# Minibinder mutations against the 3-isopropylmalate dehydratase small subunit

The starting design was a 65-residue minibinder that laid two helices against the small subunit of 3-isopropylmalate dehydratase from Staphylococcus aureus.

Target sequence: MAAIKPITTYKGKIVPLFNDNIDTDQIIPKVHLKRISKSGFGPFAFDEWRYLPDGSDNPDFNPNKPQYKGASILITGDNFGCGSSREHAAWALKDYGFHIIIAGSFSDIFYMNCTKNAMLPIVLEKSAREHLAQYVEIEVDYQIKLCHHQTRVSILKLMKLGRINL

Starting binder sequence: NPSEEAANLFNLEVQIRLLEIAQKFQKLVSKVKDEKVKEKLIEAFSELLEKAQQAAAEEAEEMAQ

Modelled complex:
């Protein structure tokens, strides 16, 4: 029987946000935590960066830019999700539309909140993250393994689709 | 291809759920002091995890057709 390659891939548009130490207050300001519902946090994600003081979209915020519209893969810096352990940050990111977050590192609690909320956290070194940020869309072939002292998520293969011009 | 996109997202979500289960297993097994027992438990669970991952990926492949 010929080996059939299992489907362990995800293809999606990327958006880069290369700040280090993006904390949970920056992801979801605590003024929004009064909500009873788990859903509907998407509009509040990155509230202070995403909107200008008059409430209109901030054109300098990458996720608002036309070339990044519809992104489901966030590529970001080190220590993503630091600060408080509030799960609301993961709810906001998931509702915003992200399925995969690629960072240089994650806070431990935020990493677990991602997996609880059906977002795949992937650790990737800086030069590789910078290379991927040149593309509109990527295809990730991922592998999840259990090791003696930890679970591991690794990228087996990356396919890049289309470049962001410049 | 919409059916392929839906299948890939389905598999991703199932694989993330399996990751969550594996993380919970790791917490439980970390309390085991006997290293030989711990190793056997990890080996057994890893085999089940791999089989579950393969089954989910095969289901997704069927969805893509």
């Amino acid at each position: 029987m010929a080996a059939i390659k299992p489907i362990t891939t995800y293809k999606g548009k990327i958006v880069p946000l290369f700040n280090d130490n993006i904390d949970t207050d920056q992801i979801i300001p605590k003024v929004h935590l009064k909500r009873i519902s788990k859903s509907g946090f998407g509009p509040f994600a990155f509230d202070e960066w995403r909107y200008l003081p008059d409430g209109s979209d901030n054109p300098d915020f990458n996720p608002n830019k036309p070339q990044y519209k519809g992104a489901s893969i966030l590529i970001t810096g080190d220590n993503f999700g630091c600060g408080s352990s509030r799960e609301h940050a993961a709810w906001a990111l998931k509702d915003y539309g992200f399925h995969i977050i690629i960072a240089g590192s994650f806070s431990d609690i935020f990493y677990m909140n991602c997996t609880k909320n059906a977002m795949l956290p992937i650790v990737l070194e800086k030069s590789a993250r910078e290379h991927l940020a040149q593309y509109v869309e990527i295809e990730v072939d991922y592998q999840i393994k259990l090791c003696h002292h930890q679970t591991r998520v690794s990228i087996l293969k990356l396919m890049k689709l289309g470049r962001i011009n410049l | 291809n919409p059916s392929e996109e839906a299948a890939n997202l389905f598999n991703l979500e199932v694989q993330i759920r399996l990751l969550e289960i594996a993380q919970k297993f790791q917490k439980l097994v970390s309390k085991v002091k006997d290293e030989k027992v711990k190793e056997k438990l990890i080996e057994a669970f890893s085999e089940l995890l791999e089989k579950a991952q393969q089954a989910a990926a095969e289901e997704a492949e069927e969805m893509a057709q």

Helix 1 supplied most of the interface. Its Leu12, Ile16 and Leu19 followed a largely nonpolar stretch of the target, from Tyr10 and Tyr142 past Leu120 to Ile144 and Val153, while its Glu13 formed a salt bridge with target Lys94. Helix 2 met the target around Ile144, Leu146 and His148, and again at Pro6 and Ile7. All structures and effects on binding were computational predictions, not measurements. Each design was made from the best one so far, called the template.

Design 1. Leu19Tyr+Glu20Tyr was predicted to bind more tightly than the starting design. In helix 1, Tyr19 kept the leucine's contacts with target Thr115, Ile144, Thr151 and Val153, and added packing and a hydrogen bond with Tyr111. Where Glu20 had touched only target Lys116, Tyr20 also covered Met112 and Thr115. Binder Arg17 gained a hydrogen bond to the target's Lys116 backbone, although Phe25 and Gln26 left target Leu146. The rings probably buried more surface, but their separate contributions were not resolved here. This design became the template.

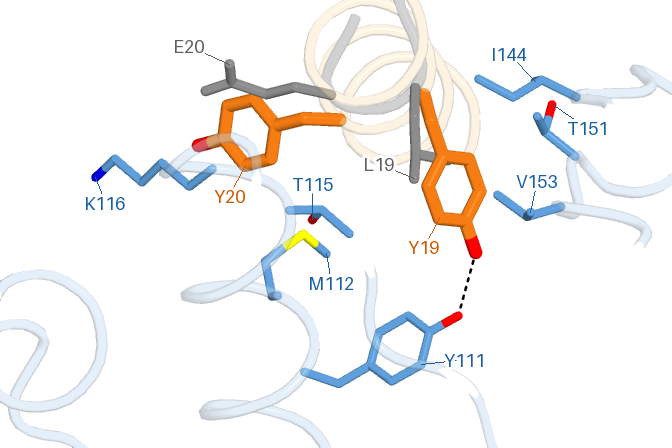
Leu19Tyr+Glu20Tyr, with old side chains in gray, new ones in orange, and target residues including Tyr111, Met112, Thr115 and Lys116 in blue. Dashes in these pictures mark polar contacts in a single prediction; a bond that most other predictions lack is treated as absent in the text.

Design 2. Leu12Ile+Gln54Arg was a far poorer predicted binder than the template and was dropped. Leu12 in helix 1 had rested against target Tyr10 and Tyr142, with its backbone hydrogen-bonded to the latter. Isoleucine touched Tyr10 and Ile100 but lost Tyr142, perhaps because it branches closer to the backbone. In helix 2, Gln54 had only grazed target Ile4, and arginine found no lasting partner. Position 12 was the likelier cause, though it was not isolated.

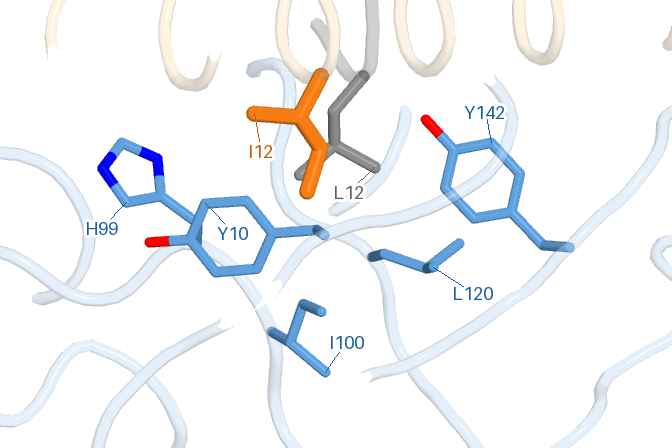
Leu12Ile among target Tyr10, His99, Ile100, Leu120 and Tyr142.

Design 3. Tyr20Lys was predicted to impair binding severely. The tyrosine had lain across target Met112, Thr115 and Lys116, and with lysine the binder could not be placed reliably. Trading a broad ring for a flexible, positive chain beside the target's own Lys116 plausibly cost packing and added repulsion. The template kept Tyr20.

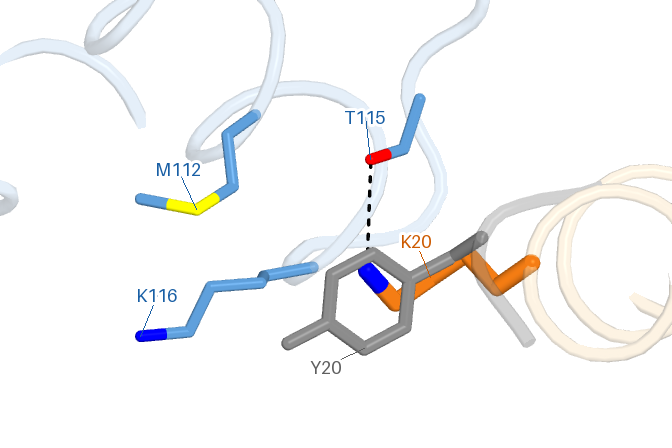
Tyr20Lys beside target Met112, Thr115 and Lys116.

Design 4. Arg17Val+Tyr20Phe was computed to be highly unfavorable. In the template, Arg17 of helix 1 hydrogen-bonded to the backbone of target Lys116 and touched Ala118. A valine side chain cannot make that bond, while phenylalanine preserves the ring at position 20 but lacks the hydroxyl. No dependable arrangement of the complex emerged, and the two effects could not be separated. Neither mutation was kept.

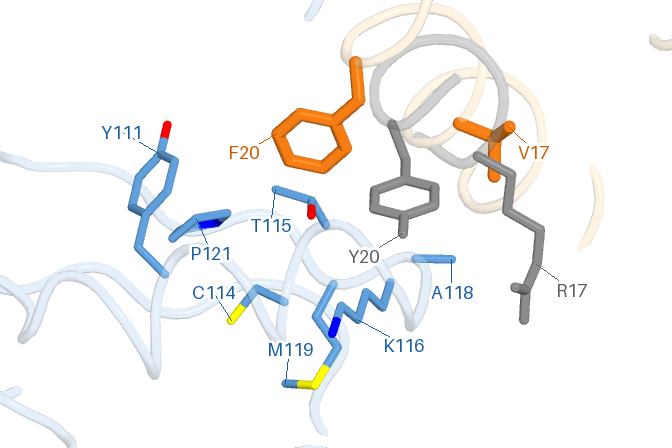
Arg17Val+Tyr20Phe with target residues including Tyr111, Thr115, Lys116 and Ala118.

Design 5. With Asn8Leu+Leu9Glu, the binder was predicted to bind far more weakly. Early in helix 1, Asn8 had brushed target Thr9 and Tyr142, and Leu9 had leaned on target His99. The mutant's position was too uncertain to read new contacts. Losing a polar group at 8 or putting a charge at 9 could each have mattered, and the template stood.

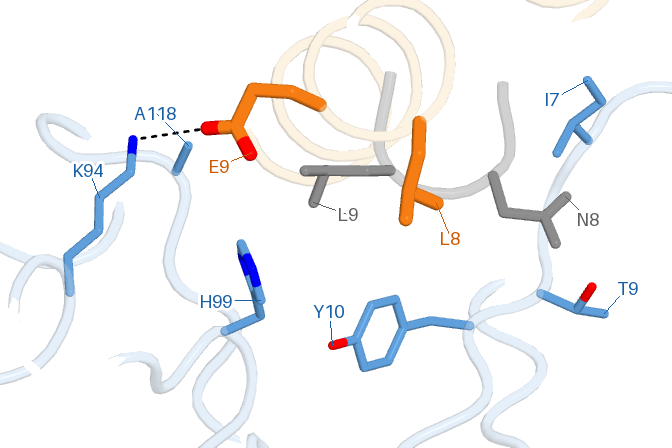
Asn8Leu+Leu9Glu near target Ile7, Thr9, Tyr10, Lys94 and His99.

Design 6. Tyr20Glu+Ala57Val was predicted to bind worse and was set aside. The restored glutamate again reached only target Lys116, giving up Met112 and Thr115, and binder Gln23 also lost Met112. In helix 2, Ala57 had sat against target Pro6, whereas valine merely skimmed Ile7 and Thr8. Reduced packing at either site could explain the result.

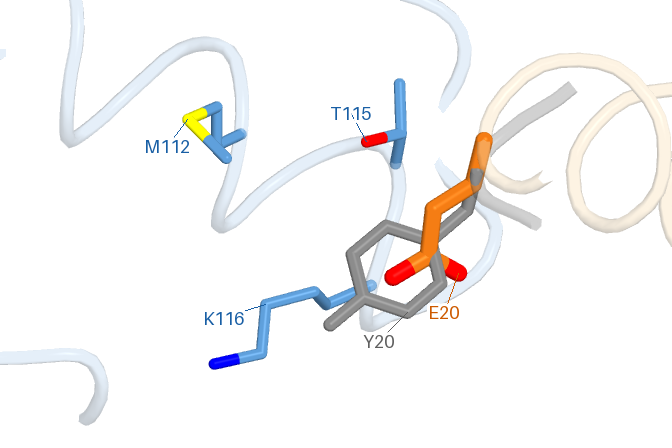
Tyr20Glu next to target Met112, Thr115 and Lys116.

Design 7. Asn11His was predicted to improve binding. The asparagine, in helix 1, had made only glancing contact with target Thr8 and Tyr142. Histidine settled against target Ile7 and hydrogen-bonded to its backbone, and binder Phe45 picked up target Leu146. A polar ring probably suited this loop because it offered both a packing surface and a partner for exposed backbone. His11 joined Tyr19 and Tyr20 in the template.

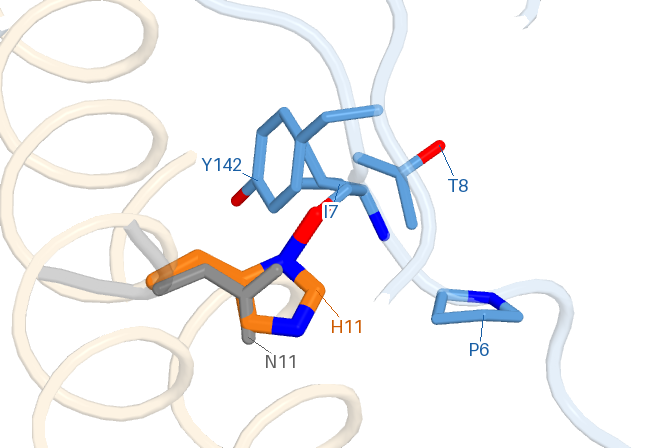
Asn11His with target Pro6, Ile7, Thr8 and Tyr142.

Design 8. Gln15Tyr+Gln23Phe, both in helix 1, gave a much poorer predicted binder. Tyr15 extended the glutamine's contact with target Tyr142 to Leu120, Gln143 and Ile144, and hydrogen-bonded to the Gln143 backbone. Phe23 kept target Met112 and reached Tyr111, but gave up the hydrogen bond to Thr115. Meanwhile, binder Tyr19 stopped packing against target Tyr111, and Gln53 lost its bond to target Ile144. The added rings may have disturbed more useful interactions than they made. The template was unchanged.

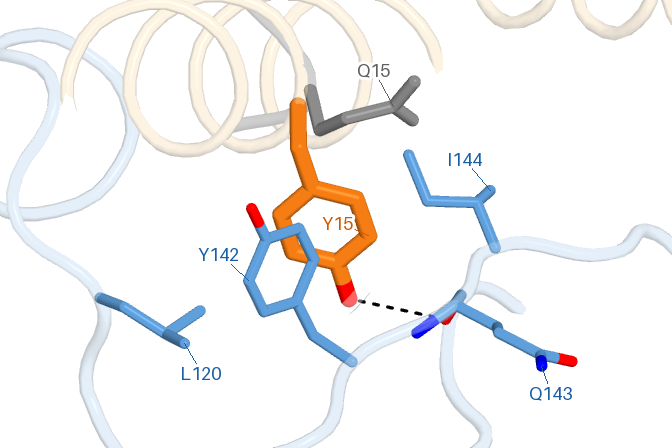
Gln15Tyr alongside target Leu120, Tyr142, Gln143 and Ile144.

Design 9. Gln15Tyr+Ile16Gln was predicted to bind far worse and was discarded. Ile16 had nestled among target Thr115, Ala118, Met119 and Leu120, where a polar amide would probably be costly to bury. The mutant had no well-defined placement, however, and Tyr15, which replaced the glutamine on target Tyr142 as in design 8, may have contributed.

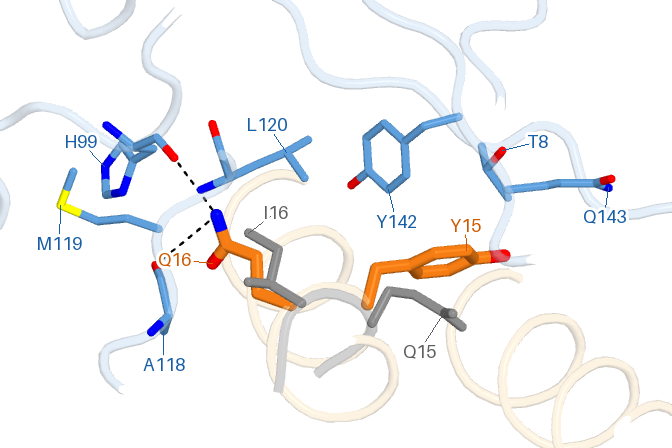
Gln15Tyr+Ile16Gln with target residues including Ala118, Met119, Leu120 and Tyr142.

Design 10. Tyr20Asn+Gln23Leu was computed to be strongly unfavorable. Asn20 still touched target Thr115 and Lys116 and gained a hydrogen bond to Thr115, but fell short of Met112. Leu23 retained target Met112 while losing the glutamine's packing and hydrogen bond with Thr115. Binder Lys24 also came away from Met112. The new bond apparently did not offset these losses, and neither mutation was carried forward.

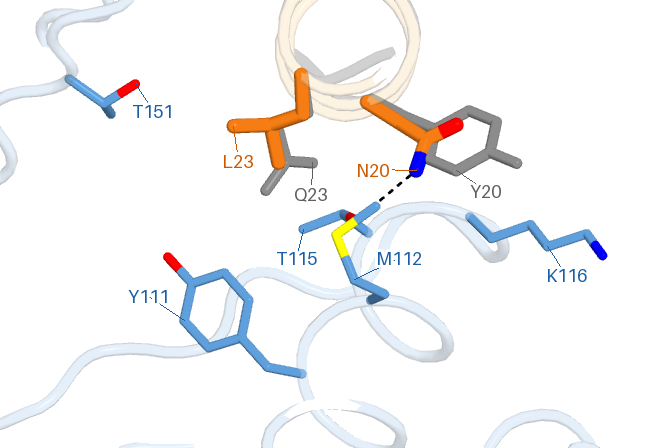
Tyr20Asn+Gln23Leu near target Tyr111, Met112, Thr115, Lys116 and Thr151.

Design 11. Ala22Glu+Gln53Asn was predicted to bind more weakly. In helix 1, Ala22 had touched target Thr151, and glutamate hydrogen-bonded to that residue and to the Cys147 backbone while lying against Leu146 and Cys147. In helix 2, shortening Gln53 to asparagine removed the bond to the target's Ile144 backbone and left only a faint contact with Leu146. That lost reach, or the cost of partly burying a charge, may have outweighed the gains. The template stayed in place.

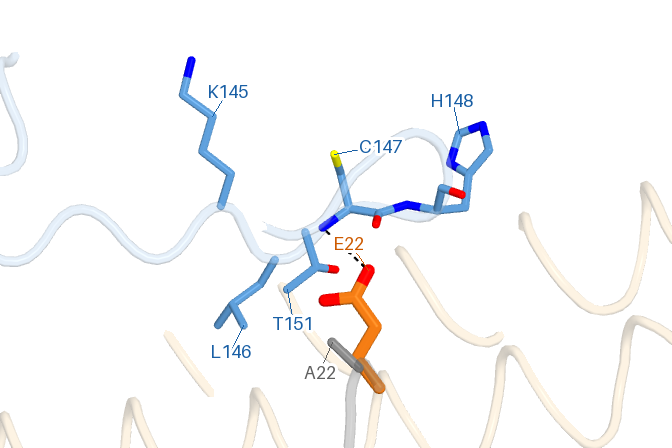
Ala22Glu beside target Leu146, Cys147, His148 and Thr151.

Design 12. His11Trp+Leu12Lys was predicted to impair binding greatly and was not adopted. His11 had bonded to the backbone of target Ile7, and Leu12 had fitted against target Tyr10, Ile100 and Tyr142. The mutations put extra bulk at the first site and a charge at the second. No trustworthy complex was obtained to show what either did.

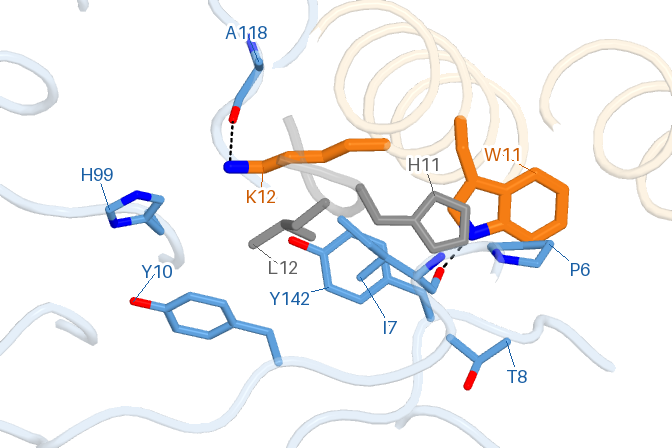
His11Trp+Leu12Lys with target residues including Ile7, Thr8, Tyr10 and Tyr142.

Design 13. Leu12Lys alone was predicted to bind much more weakly. The binder again lacked a reliable position, so the lysine was enough to cause this without Trp11. The aromatic and aliphatic surface of target Tyr10, Ile100 and Tyr142 probably offered little compensation for burying a charge. Leu12 was retained.

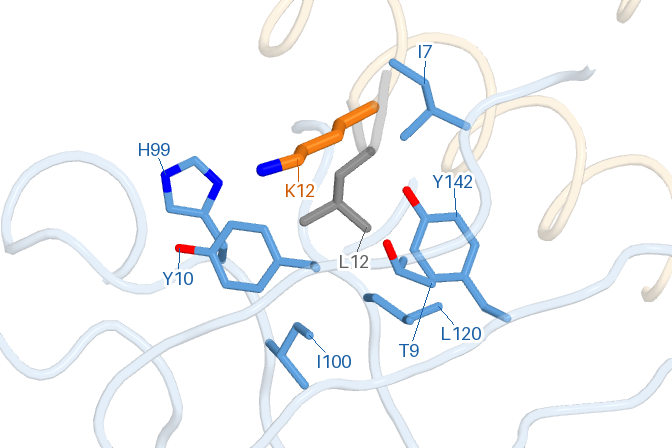
Leu12Lys among target Tyr10, His99, Ile100, Leu120 and Tyr142.

Design 14. Tyr20Asp made a far poorer predicted binder. The short, charged aspartate lost target Met112 and scarcely reached Thr115 and Lys116. Its neighbours suffered too: Arg17 lost its bond to target Lys116, Tyr19 its packing with target Tyr111, and Gln23 its contact with target Met112. This suggested that Tyr20, which stayed in the template, helped seat the surrounding stretch of helix 1.

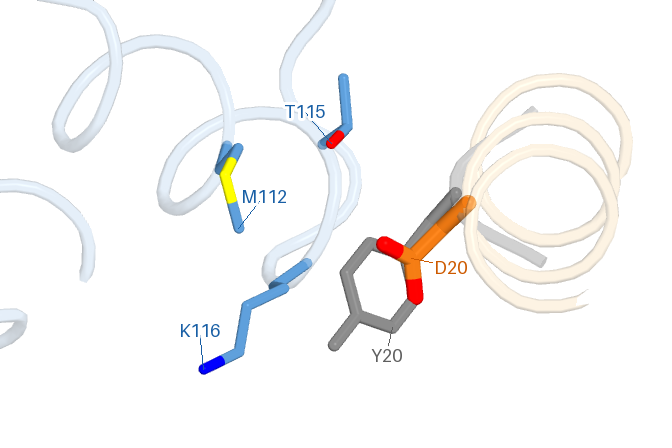
Tyr20Asp with target Met112, Thr115 and Lys116.

Design 15. Tyr20Asn+Gln53Asn was predicted to bind much worse and was rejected. It removed the ring that covered target Met112 and shortened the side chain that bonded to target Ile144. The losses seen at these positions in designs 10 and 11 may have recurred, but the modelled complex was too uncertain to confirm it.

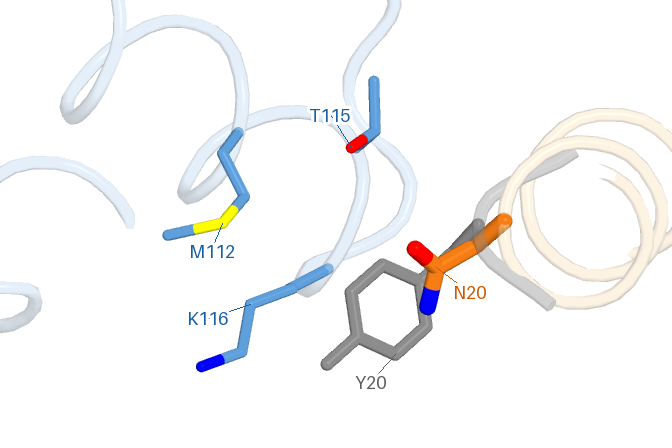
Tyr20Asn near target Met112, Thr115 and Lys116.

Design 16. Asn8Tyr was computed to be very unfavorable. Asn8 lay against target Ile7 in this template, and the tyrosine mutant found no convincing binding position. The contacts therefore gave no explanation, although a preference for a small polar residue would also fit the leucine result in design 5. The template kept Asn8.

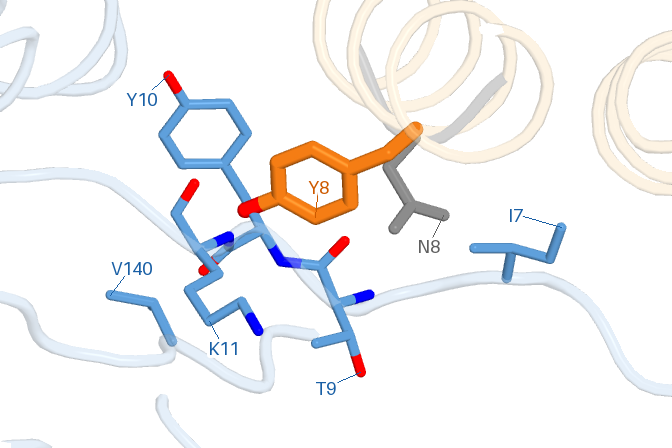
Asn8Tyr laid onto the template's pose, with target Ile7, Thr9, Tyr10, Lys11 and Val140.

Design 17. Gln15Ile+Ile16Val was predicted to bind better. Ile15 kept the glutamine's contact with target Tyr142 and added Ile144, while the smaller Val16 still met target Thr115, Ala118, Met119 and Leu120. Binder Asn8 gained hydrogen bonds to the backbone of target Pro6 and Ile7, and His11 bonded to target Tyr142, though Ala57 left target Pro6. The compact nonpolar pair may have let helix 1 sit more snugly, but neither mutation could be credited alone. Both entered the template.

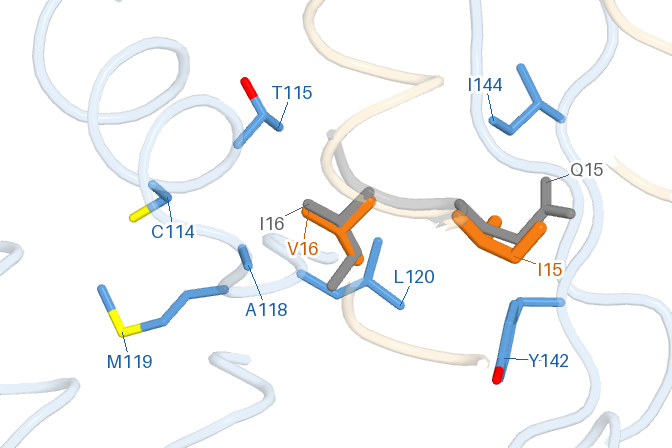
Gln15Ile+Ile16Val with target residues including Thr115, Ala118, Leu120, Tyr142 and Ile144.

Design 18. His11Gln was predicted to impair binding. Histidine had contacted target Thr8 and Tyr142 and hydrogen-bonded to the latter, whereas glutamine rested on Pro6 and Ile7. Binder Asn8 lost its bonds to the backbone of that same loop. New contacts from helix 2, including a bond from Gln54 to the backbone of target Ile4, apparently did not compensate. His11 was retained.

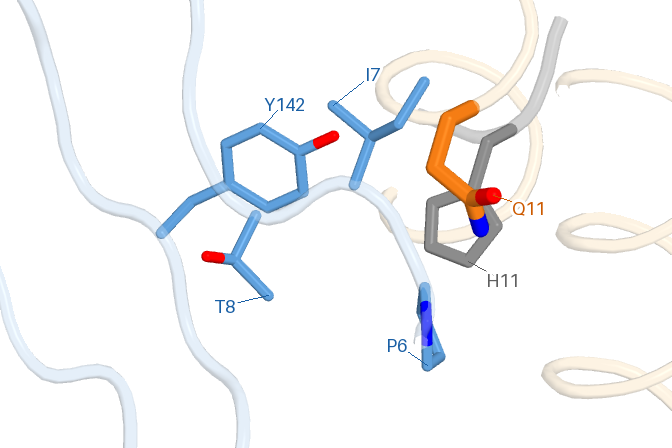
His11Gln beside target Pro6, Ile7, Thr8 and Tyr142.

The best overall was design 17, which carried Asn11His+Gln15Ile+Ile16Val+Leu19Tyr+Glu20Tyr. It was predicted to bind far more tightly than the starting design, and its interface was modelled with confidence.

Final binder sequence: NPSEEAANLFHLEVIVRLYYIAQKFQKLVSKVKDEKVKEKLIEAFSELLEKAQQAAAEEAEEMAQ

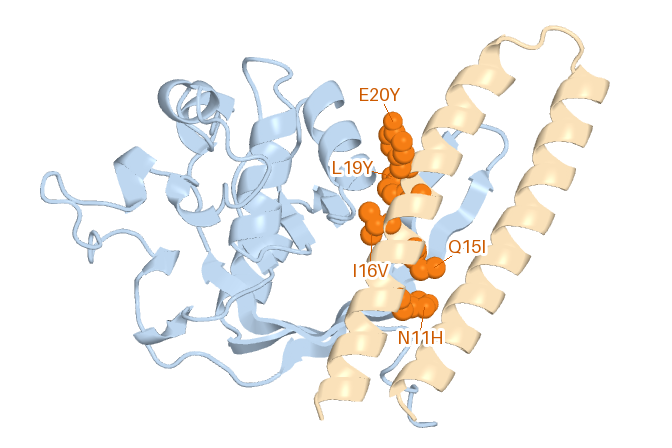
The whole final complex, with the target in pale blue, the binder in pale orange and the side chains that differ from the start as orange spheres.

Against this target, the predictions favored an interface carried by a nonpolar face of helix 1: leucine at 12 against target Tyr10, Ile100 and Tyr142, and compact aliphatic residues at 15 and 16 against target Ile144 and Leu120, respectively. Next came tyrosines at 19 and 20, the first bonding to target Tyr111 and the second covering Met112, Thr115 and Lys116. Around this core, the favored design placed hydrogen-bonding side chains: Asn8 for the target's Pro6 and Ile7 backbone, His11 for target Tyr142, Arg17 for the target's Lys116 backbone, Gln23 for target Thr115 and, from helix 2, Gln53 for the target's Ile144 backbone.

Single mutations were predicted to weaken binding when they put lysine at binder position 12, lysine or aspartate at 20, tyrosine at 8 or glutamine at 11. Paired mutations argued less directly against isoleucine at 12, tyrosine at 15, a polar residue at 16, nonpolar replacements at 17 and 23, and a shorter side chain at 53. In general, the predictions favored adding contacts while preserving the central packing of helix 1 and the hydrogen bonds around it.